# Mutating a minibinder against a metallo-beta-lactamase domain-containing protein

The target is a metallo-beta-lactamase domain-containing protein.

Target sequence: MRVHILHTGRVYIDRSLAYREKSLHPAPYTGWFRGKEKKLWVPVSSYLIEHSKGTVLVDTGWHEEIRVNPRRHLGSFAYSMFKGELPKGDSIAEQLQRLGIKTKDIDYVILSHMHSDHVSGLRHVQDAKKILTSEMEWRAAQKQLGYIKSMWKGIPIDTFKLEGIPFGPYQKGYDLFADGTLYLVHTPGHSEGMVSLLIRLQDQWLLLASDVGYATRSWEHLILPGLTTDKKAAYQSLQWVQDFSQREDCLRVIANHDPNVKPEVMA

Starting binder sequence: QRHFTPAEQALLQLMRGMLTLMFEAFLRAEEERFRRSGASSEDARDAFAAEIEQIEEDFRQLLEQVARDI

Modelled complex:
Amino acid sequence: MRVHILHTGRVYIDRSLAYREKSLHPAPYTGWFRGKEKKLWVPVSSYLIEHSKGTVLVDTGWHEEIRVNPRRHLGSFAYSMFKGELPKGDSIAEQLQRLGIKTKDIDYVILSHMHSDHVSGLRHVQDAKKILTSEMEWRAAQKQLGYIKSMWKGIPIDTFKLEGIPFGPYQKGYDLFADGTLYLVHTPGHSEGMVSLLIRLQDQWLLLASDVGYATRSWEHLILPGLTTDKKAAYQSLQWVQDFSQREDCLRVIANHDPNVKPEVMA
Amino acid sequence: QRHFTPAEQALLQLMRGMLTLMFEAFLRAEEERFRRSGASSEDARDAFAAEIEQIEEDFRQLLEQVARDI
Repeated sequence: MRVHILHTGRVYIDRSLAYREKSLHPAPYTGWFRGKEKKLWVPVSSYLIEHSKGTVLVDTGWHEEIRVNPRRHLGSFAYSMFKGELPKGDSIAEQLQRLGIKTKDIDYVILSHMHSDHVSGLRHVQDAKKILTSEMEWRAAQKQLGYIKSMWKGIPIDTFKLEGIPFGPYQKGYDLFADGTLYLVHTPGHSEGMVSLLIRLQDQWLLLASDVGYATRSWEHLILPGLTTDKKAAYQSLQWVQDFSQREDCLRVIANHDPNVKPEVMA
Repeated sequence: QRHFTPAEQALLQLMRGMLTLMFEAFLRAEEERFRRSGASSEDARDAFAAEIEQIEEDFRQLLEQVARDI
């Protein structure tokens, strides 16, 4: 099994979106009324998993439209709060082409959650065999703030139900291959239906923590993201990630937006 | 949970009011951008109205998020 850590762009955000601040500002994570010194460029991550039972793509990064018409792609409201950047060669389409992987041969596209920087590139891989998100995330994406329906409109997206599994703050998720090698672990709070991925690499676990925390210091110091749908659930998910990172059989924990994580291949 | 003094609550109400004024200015700029585009067909006007309705719903949800964070 091989896991490719890919950067499928960057996102320019207020630091308080990544690292929650105690603040009298009612919405510091919007960046409104906040100076440039409070803003960060952070990576947008996707993961390609070459599993013995199939090829799995986790999250899709920015669509190439971000290069030419970002306001149209994001809509004017989101565009007022953050920026996307997609260097030439870094879209999931371009990276898959360099890897010699046809999008129609991808067995699963897993959307960890459906916030824009994770789903924007979905049209590049819309001919994958199956596109999955949790049932709870799908319902949230129909009505809640932070979801841009135009990014997936017309693309069939399937859902999975959360079932009992031996991992996660609520012991709920989905065993993708039914063999205990790849769990979609329900780690709510940043979004309602967000999943983290727990991948068996030989005798150890790789945890892809999604947006439970934005970087290693998030779970080391229990620093929540600034935007959550349920602050208590976000804290429980972050504590679970912290505890998991301390296990002897934990190979690594990777956050989607950690500037210290570089593209690489793990085996 | 956050706990605010009465003075902090008053400041937060002022900040929410400022966010609303900024949003109203944002909407006015979007309306002017549409007007300057020269698009006048019924389809273009309907598409713009739908976009504005979505932006208004998004802002309403932002204010709800702000209230939840108090």

All structures and binding effects described here are computed predictions, not measurements.

## 1. E51D

Problem: What is the verdict on E51D?

Solution: Neutral, by prediction. Binder Glu51, on helix 2, only grazes target Ser76, and the shorter aspartate keeps the charge but makes no lasting contact. There was apparently little to lose. The starting sequence remains the working design.

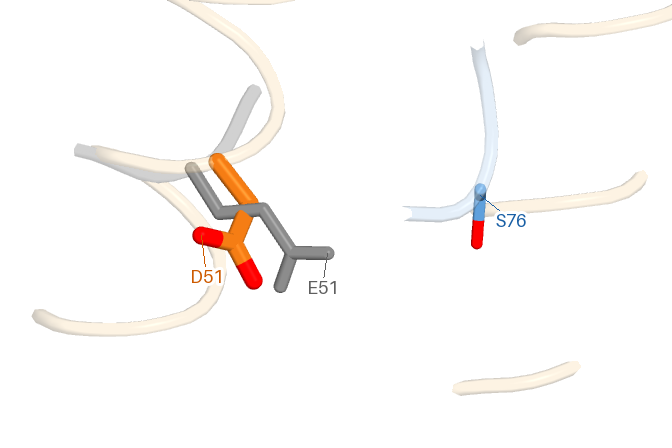
E51D near target Ser76, with the old side chain in gray, the new one in orange and target residues in blue. The close-ups each come from a single predicted structure, whose polar contacts are dashed; the discussion ignores those that don't recur across predictions.

## 2. D69V

Problem: Is D69V bad news for binding?

Solution: Yes, it is predicted to be very bad news. Binder Asp69, at the end of helix 2, lightly touches target Arg20 and Tyr29. With valine, the binder cannot be placed reliably. Losing a negative charge near the arginine may matter more than the light contact suggests.

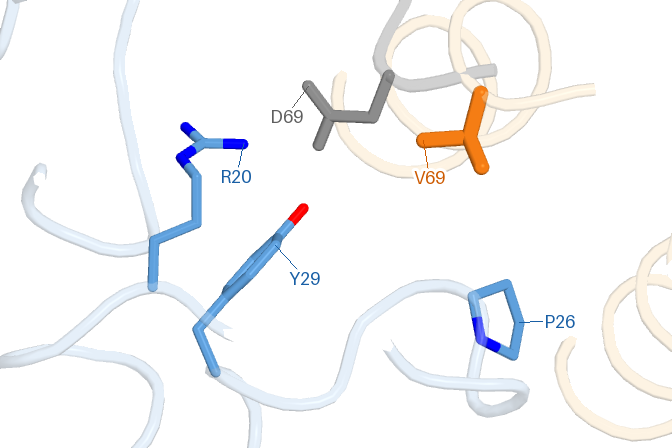
D69V with target Arg20, Pro26 and Tyr29.

## 3. F59L

Problem: Is the F59L mutant better, worse or tied?

Solution: Far worse, as modelled. Binder Phe59, on helix 2, rests against target Phe77, whereas leucine finds no stable partner. Both side chains are hydrophobic, so the reach or flat face of the ring probably matters.

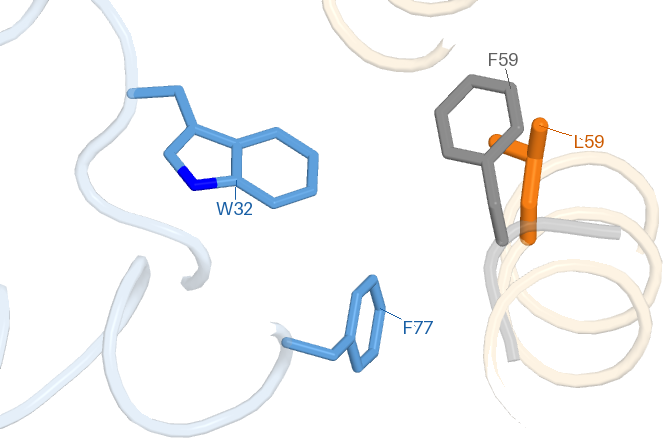
F59L with target Trp32 and Phe77.

## 4. D69I

Problem: What binding outcome is expected for D69I relative to the working design?

Solution: Likely much impaired. Isoleucine replaces the binder's acid beside target Arg20 and Tyr29, and no dependable binding arrangement emerges. As with valine, a hydrocarbon seems a poor substitute next to a positive charge.

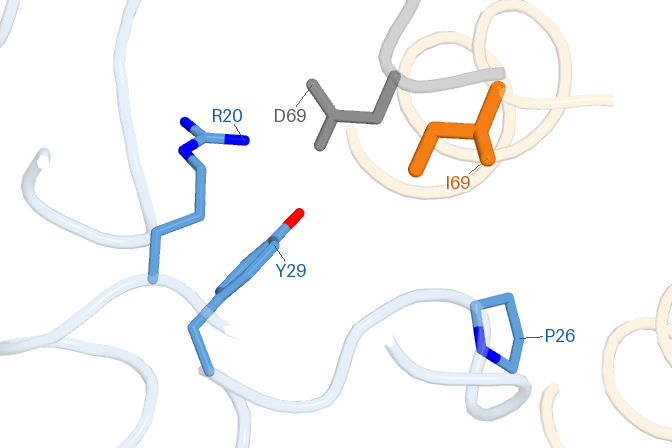
D69I with target Arg20, Pro26 and Tyr29.

## 5. E51H

Problem: Would E51H be preferred over the working design?

Solution: No, the working design is predicted to bind better. Binder His51 skims target Ser76 much as glutamate does, but binder Glu30 loses its packing against that serine. Since aspartate is tolerated, the cost may come from removing the negative charge or adding a ring.

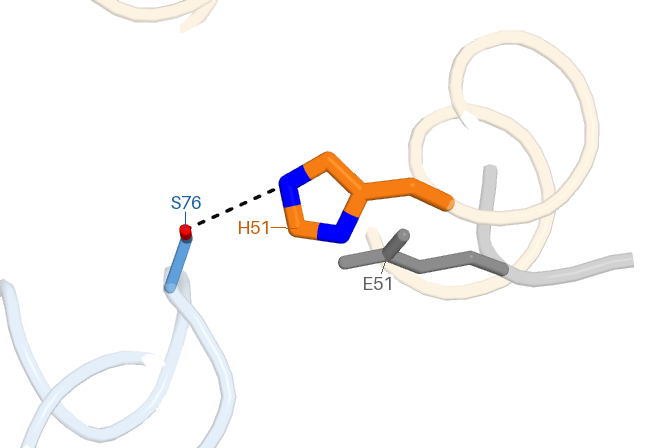
E51H with target Ser76.

## 6. D69T

Problem: What is the verdict on D69T?

Solution: Strongly detrimental in the prediction. Threonine gives up the faint contacts with target Arg20 and Tyr29, and binder Phe59 no longer packs against target Phe77. Polarity alone seems insufficient. Threonine, valine and isoleucine all lack the charge, but they also branch close to the backbone, which can be awkward in a helix, so the two explanations cannot be separated.

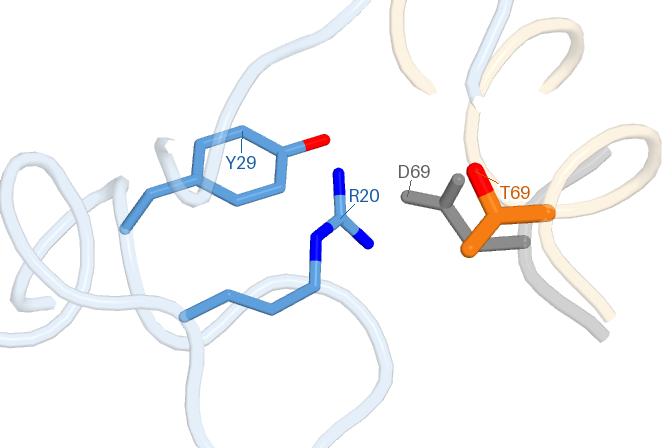
D69T with target Arg20 and Tyr29.

## 7. D58Q

Problem: Is D58Q bad news for binding?

Solution: No, the prediction is good news, and this mutant becomes the working design. Binder Asp58, on helix 2, lies against target Phe77 and Leu145, while glutamine keeps only Phe77. A neutral amide is plausibly easier than a charge to place on this hydrophobic patch, and glutamine also suits helices better.

Other contacts shift too. Binder Met18, Met22 and Phe26 gain packing with target Pro26, His25 and Ser80, respectively, while binder Leu11, Phe59 and Val66 lose theirs with target Leu24, Phe77 and Pro26.

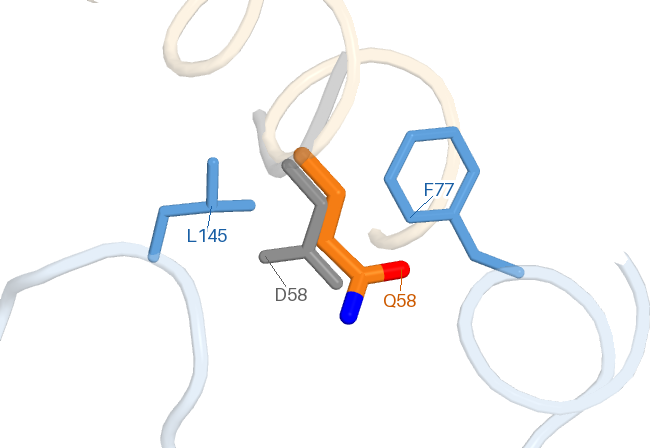
D58Q with target Phe77 and Leu145.

## 8. I55M

Problem: Is the I55M mutant better, worse or tied?

Solution: Predicted binding is far worse. Binder Ile55, on helix 2, sits against target Phe77, but methionine only brushes that ring and target Ser76. The longer, more flexible chain may be unable to settle into the same space.

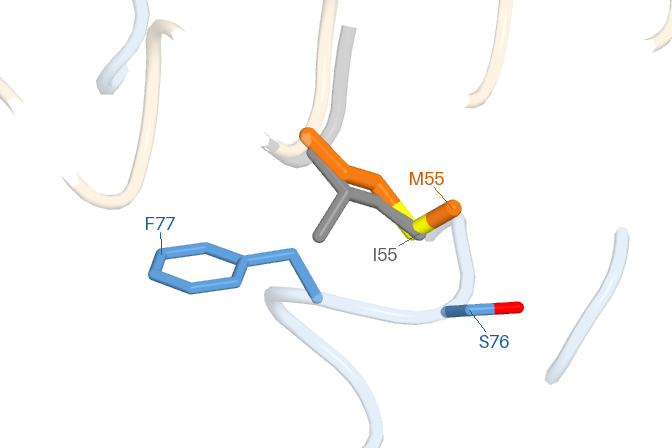
I55M with target Ser76 and Phe77.

## 9. L19D

Problem: What binding outcome is expected for L19D?

Solution: Likely severely impaired. Binder Leu19, on helix 1, nestles against target Pro26 and Trp32, and the aspartate mutant has no trustworthy placement. A short, charged side chain would presumably sacrifice that packing and be costly to bury against two largely nonpolar rings.

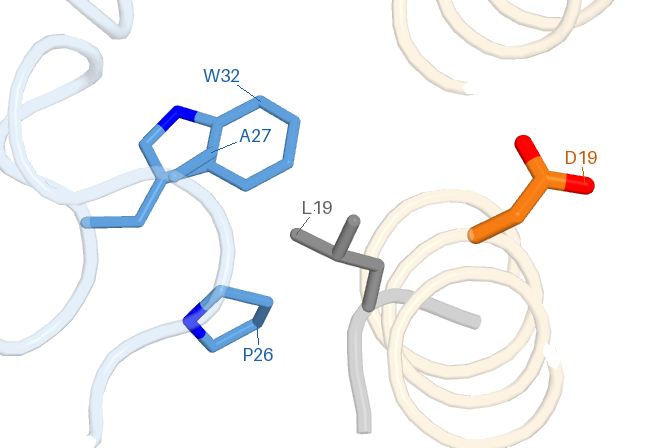
L19D laid onto the working design's pose, with target Pro26, Ala27 and Trp32.

## 10. M15K

Problem: Would M15K be preferred over the working design?

Solution: Yes, it is predicted to bind better, and it joins D58Q in the working design. Binder Met15, on helix 1, leans on target Pro26. Lysine keeps that contact and adds a hydrogen bond to the backbone of target Ser23. Its carbon chain seems to stand in for methionine while its amino tip engages the loop. Binder Met22 also gains packing with target Pro26, while binder Phe59 loses packing with target Trp32.

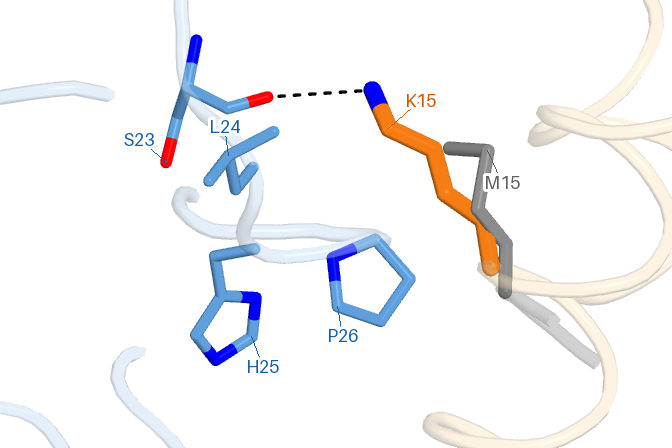
M15K with target Ser23, Leu24, His25 and Pro26.

## 11. F59Y

Problem: What is the verdict on F59Y?

Solution: Neutral, as computed, so binder Phe59 stays. In the working design it only grazes target Phe77, and tyrosine does the same. Together with the earlier leucine result, this suggests that an aromatic ring is useful here and that the hydroxyl adds little.

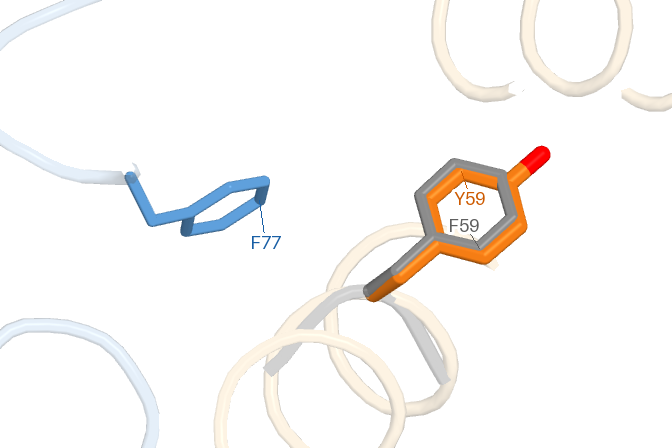
F59Y with target Phe77.

## 12. M18V

Problem: Is M18V bad news for binding?

Solution: It is predicted to be neither good nor bad, and it is not carried forward. At this helix 1 position, both methionine and valine rest on target Pro26, so a smaller hydrophobic group seems sufficient. Binder Phe59 regains target Trp32, perhaps offsetting two losses: the hydrogen bond from binder Lys15 to target Ser23, and the packing of binder Met22 against target Pro26.

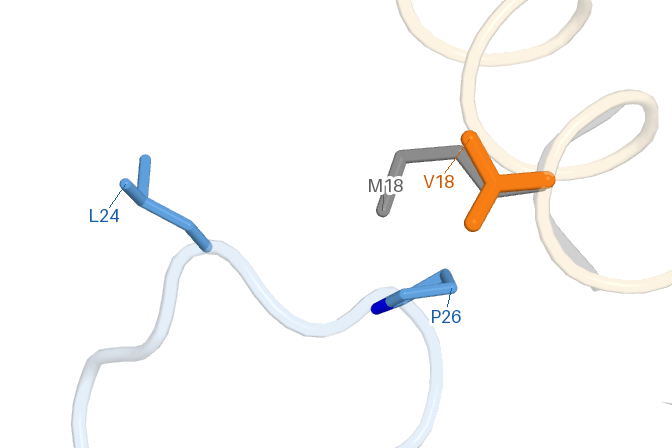
M18V with target Leu24 and Pro26.

## 13. I55A

Problem: Is the I55A mutant better, worse or tied?

Solution: A predicted tie, so binder Ile55 stays. Alanine still reaches target Phe77. Binder Phe59 gains packing with target Trp32 and Phe77, and binder Gln65 with target Leu145. In exchange, binder Lys15 and Gln61 lose hydrogen bonds to the backbones of target Ser23 and Leu145, and binder Asp69 loses a salt bridge that the working design makes with target Arg20. The interface appears to adjust to a small residue here more easily than to methionine.

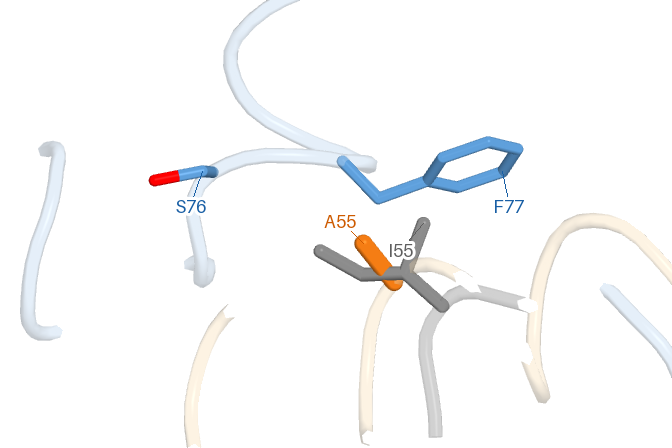
I55A with target Ser76 and Phe77.

## 14. L19K

Problem: What binding outcome is expected for L19K?

Solution: Likely far weaker than the working design. With lysine replacing the leucine that meets target Pro26 and Trp32, the binder's position becomes uncertain. Both signs of charge fare badly, which points to a need for nonpolar surface.

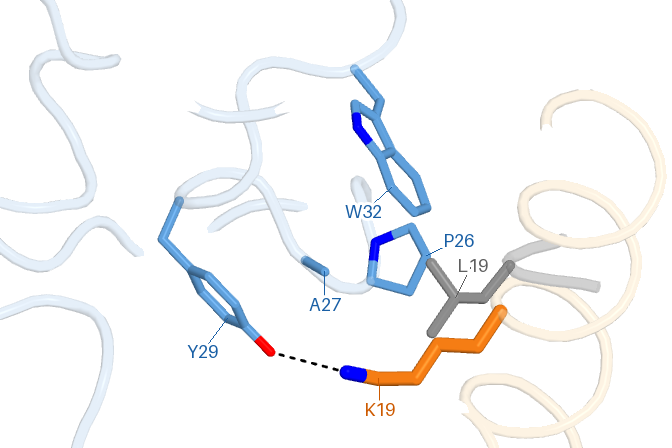
L19K with target Pro26, Ala27, Tyr29 and Trp32.

## 15. L19Q

Problem: Would L19Q be preferred over the working design?

Solution: No, the working design is predicted to bind far better. Binder Gln19 keeps leucine's contact with target Pro26 but loses target Trp32. Even an uncharged polar group seems unsuited to this patch.

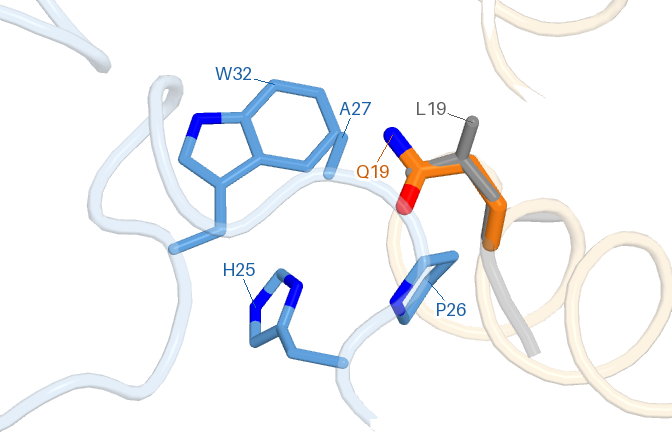
L19Q with target His25, Pro26, Ala27 and Trp32.

## What this target wants from a binder

The best design is M15K/D58Q. It is predicted to bind far better than the start, and its interface is modelled with confidence.

Final binder sequence: QRHFTPAEQALLQLKRGMLTLMFEAFLRAEEERFRRSGASSEDARDAFAAEIEQIEEQFRQLLEQVARDI

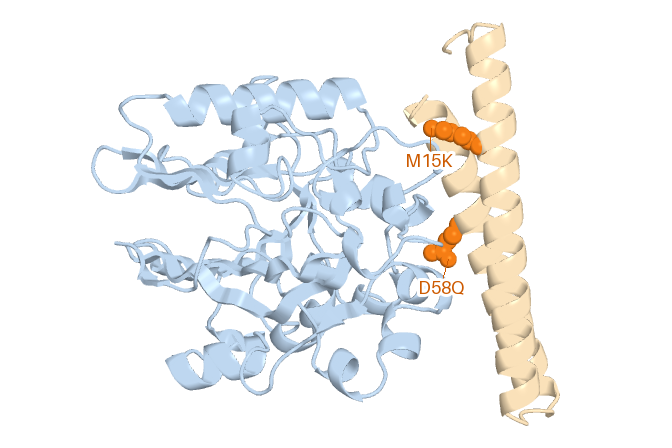
The final complex, with the target in pale blue, the binder in pale orange and the M15K/D58Q side chains as orange spheres.

The predictions favor a hydrophobic center. Binder Leu19 covers target Pro26 and Trp32, with methionine or valine at binder position 18. Near target Phe77, they favor isoleucine or alanine at binder position 55, glutamine over aspartate at 58 and an aromatic ring at 59. Binder Met22, Phe23, Phe26 and Leu62 complete the modelled packing, although no mutant tests them.

Around this center, the predictions favor polar partners: binder Lys15 for the backbone of target Ser23, binder Asp69 for target Arg20, and an acid at binder position 51 near target Ser76. Also present but untested are the salt bridge from binder Glu30 to target Arg71 and the hydrogen bonds from binder Gln61 and Gln65 to the target backbone.

In the binder, the predictions argue against polar or charged residues at 19, histidine at 51, methionine at 55, leucine at 59, and valine, isoleucine or threonine at 69.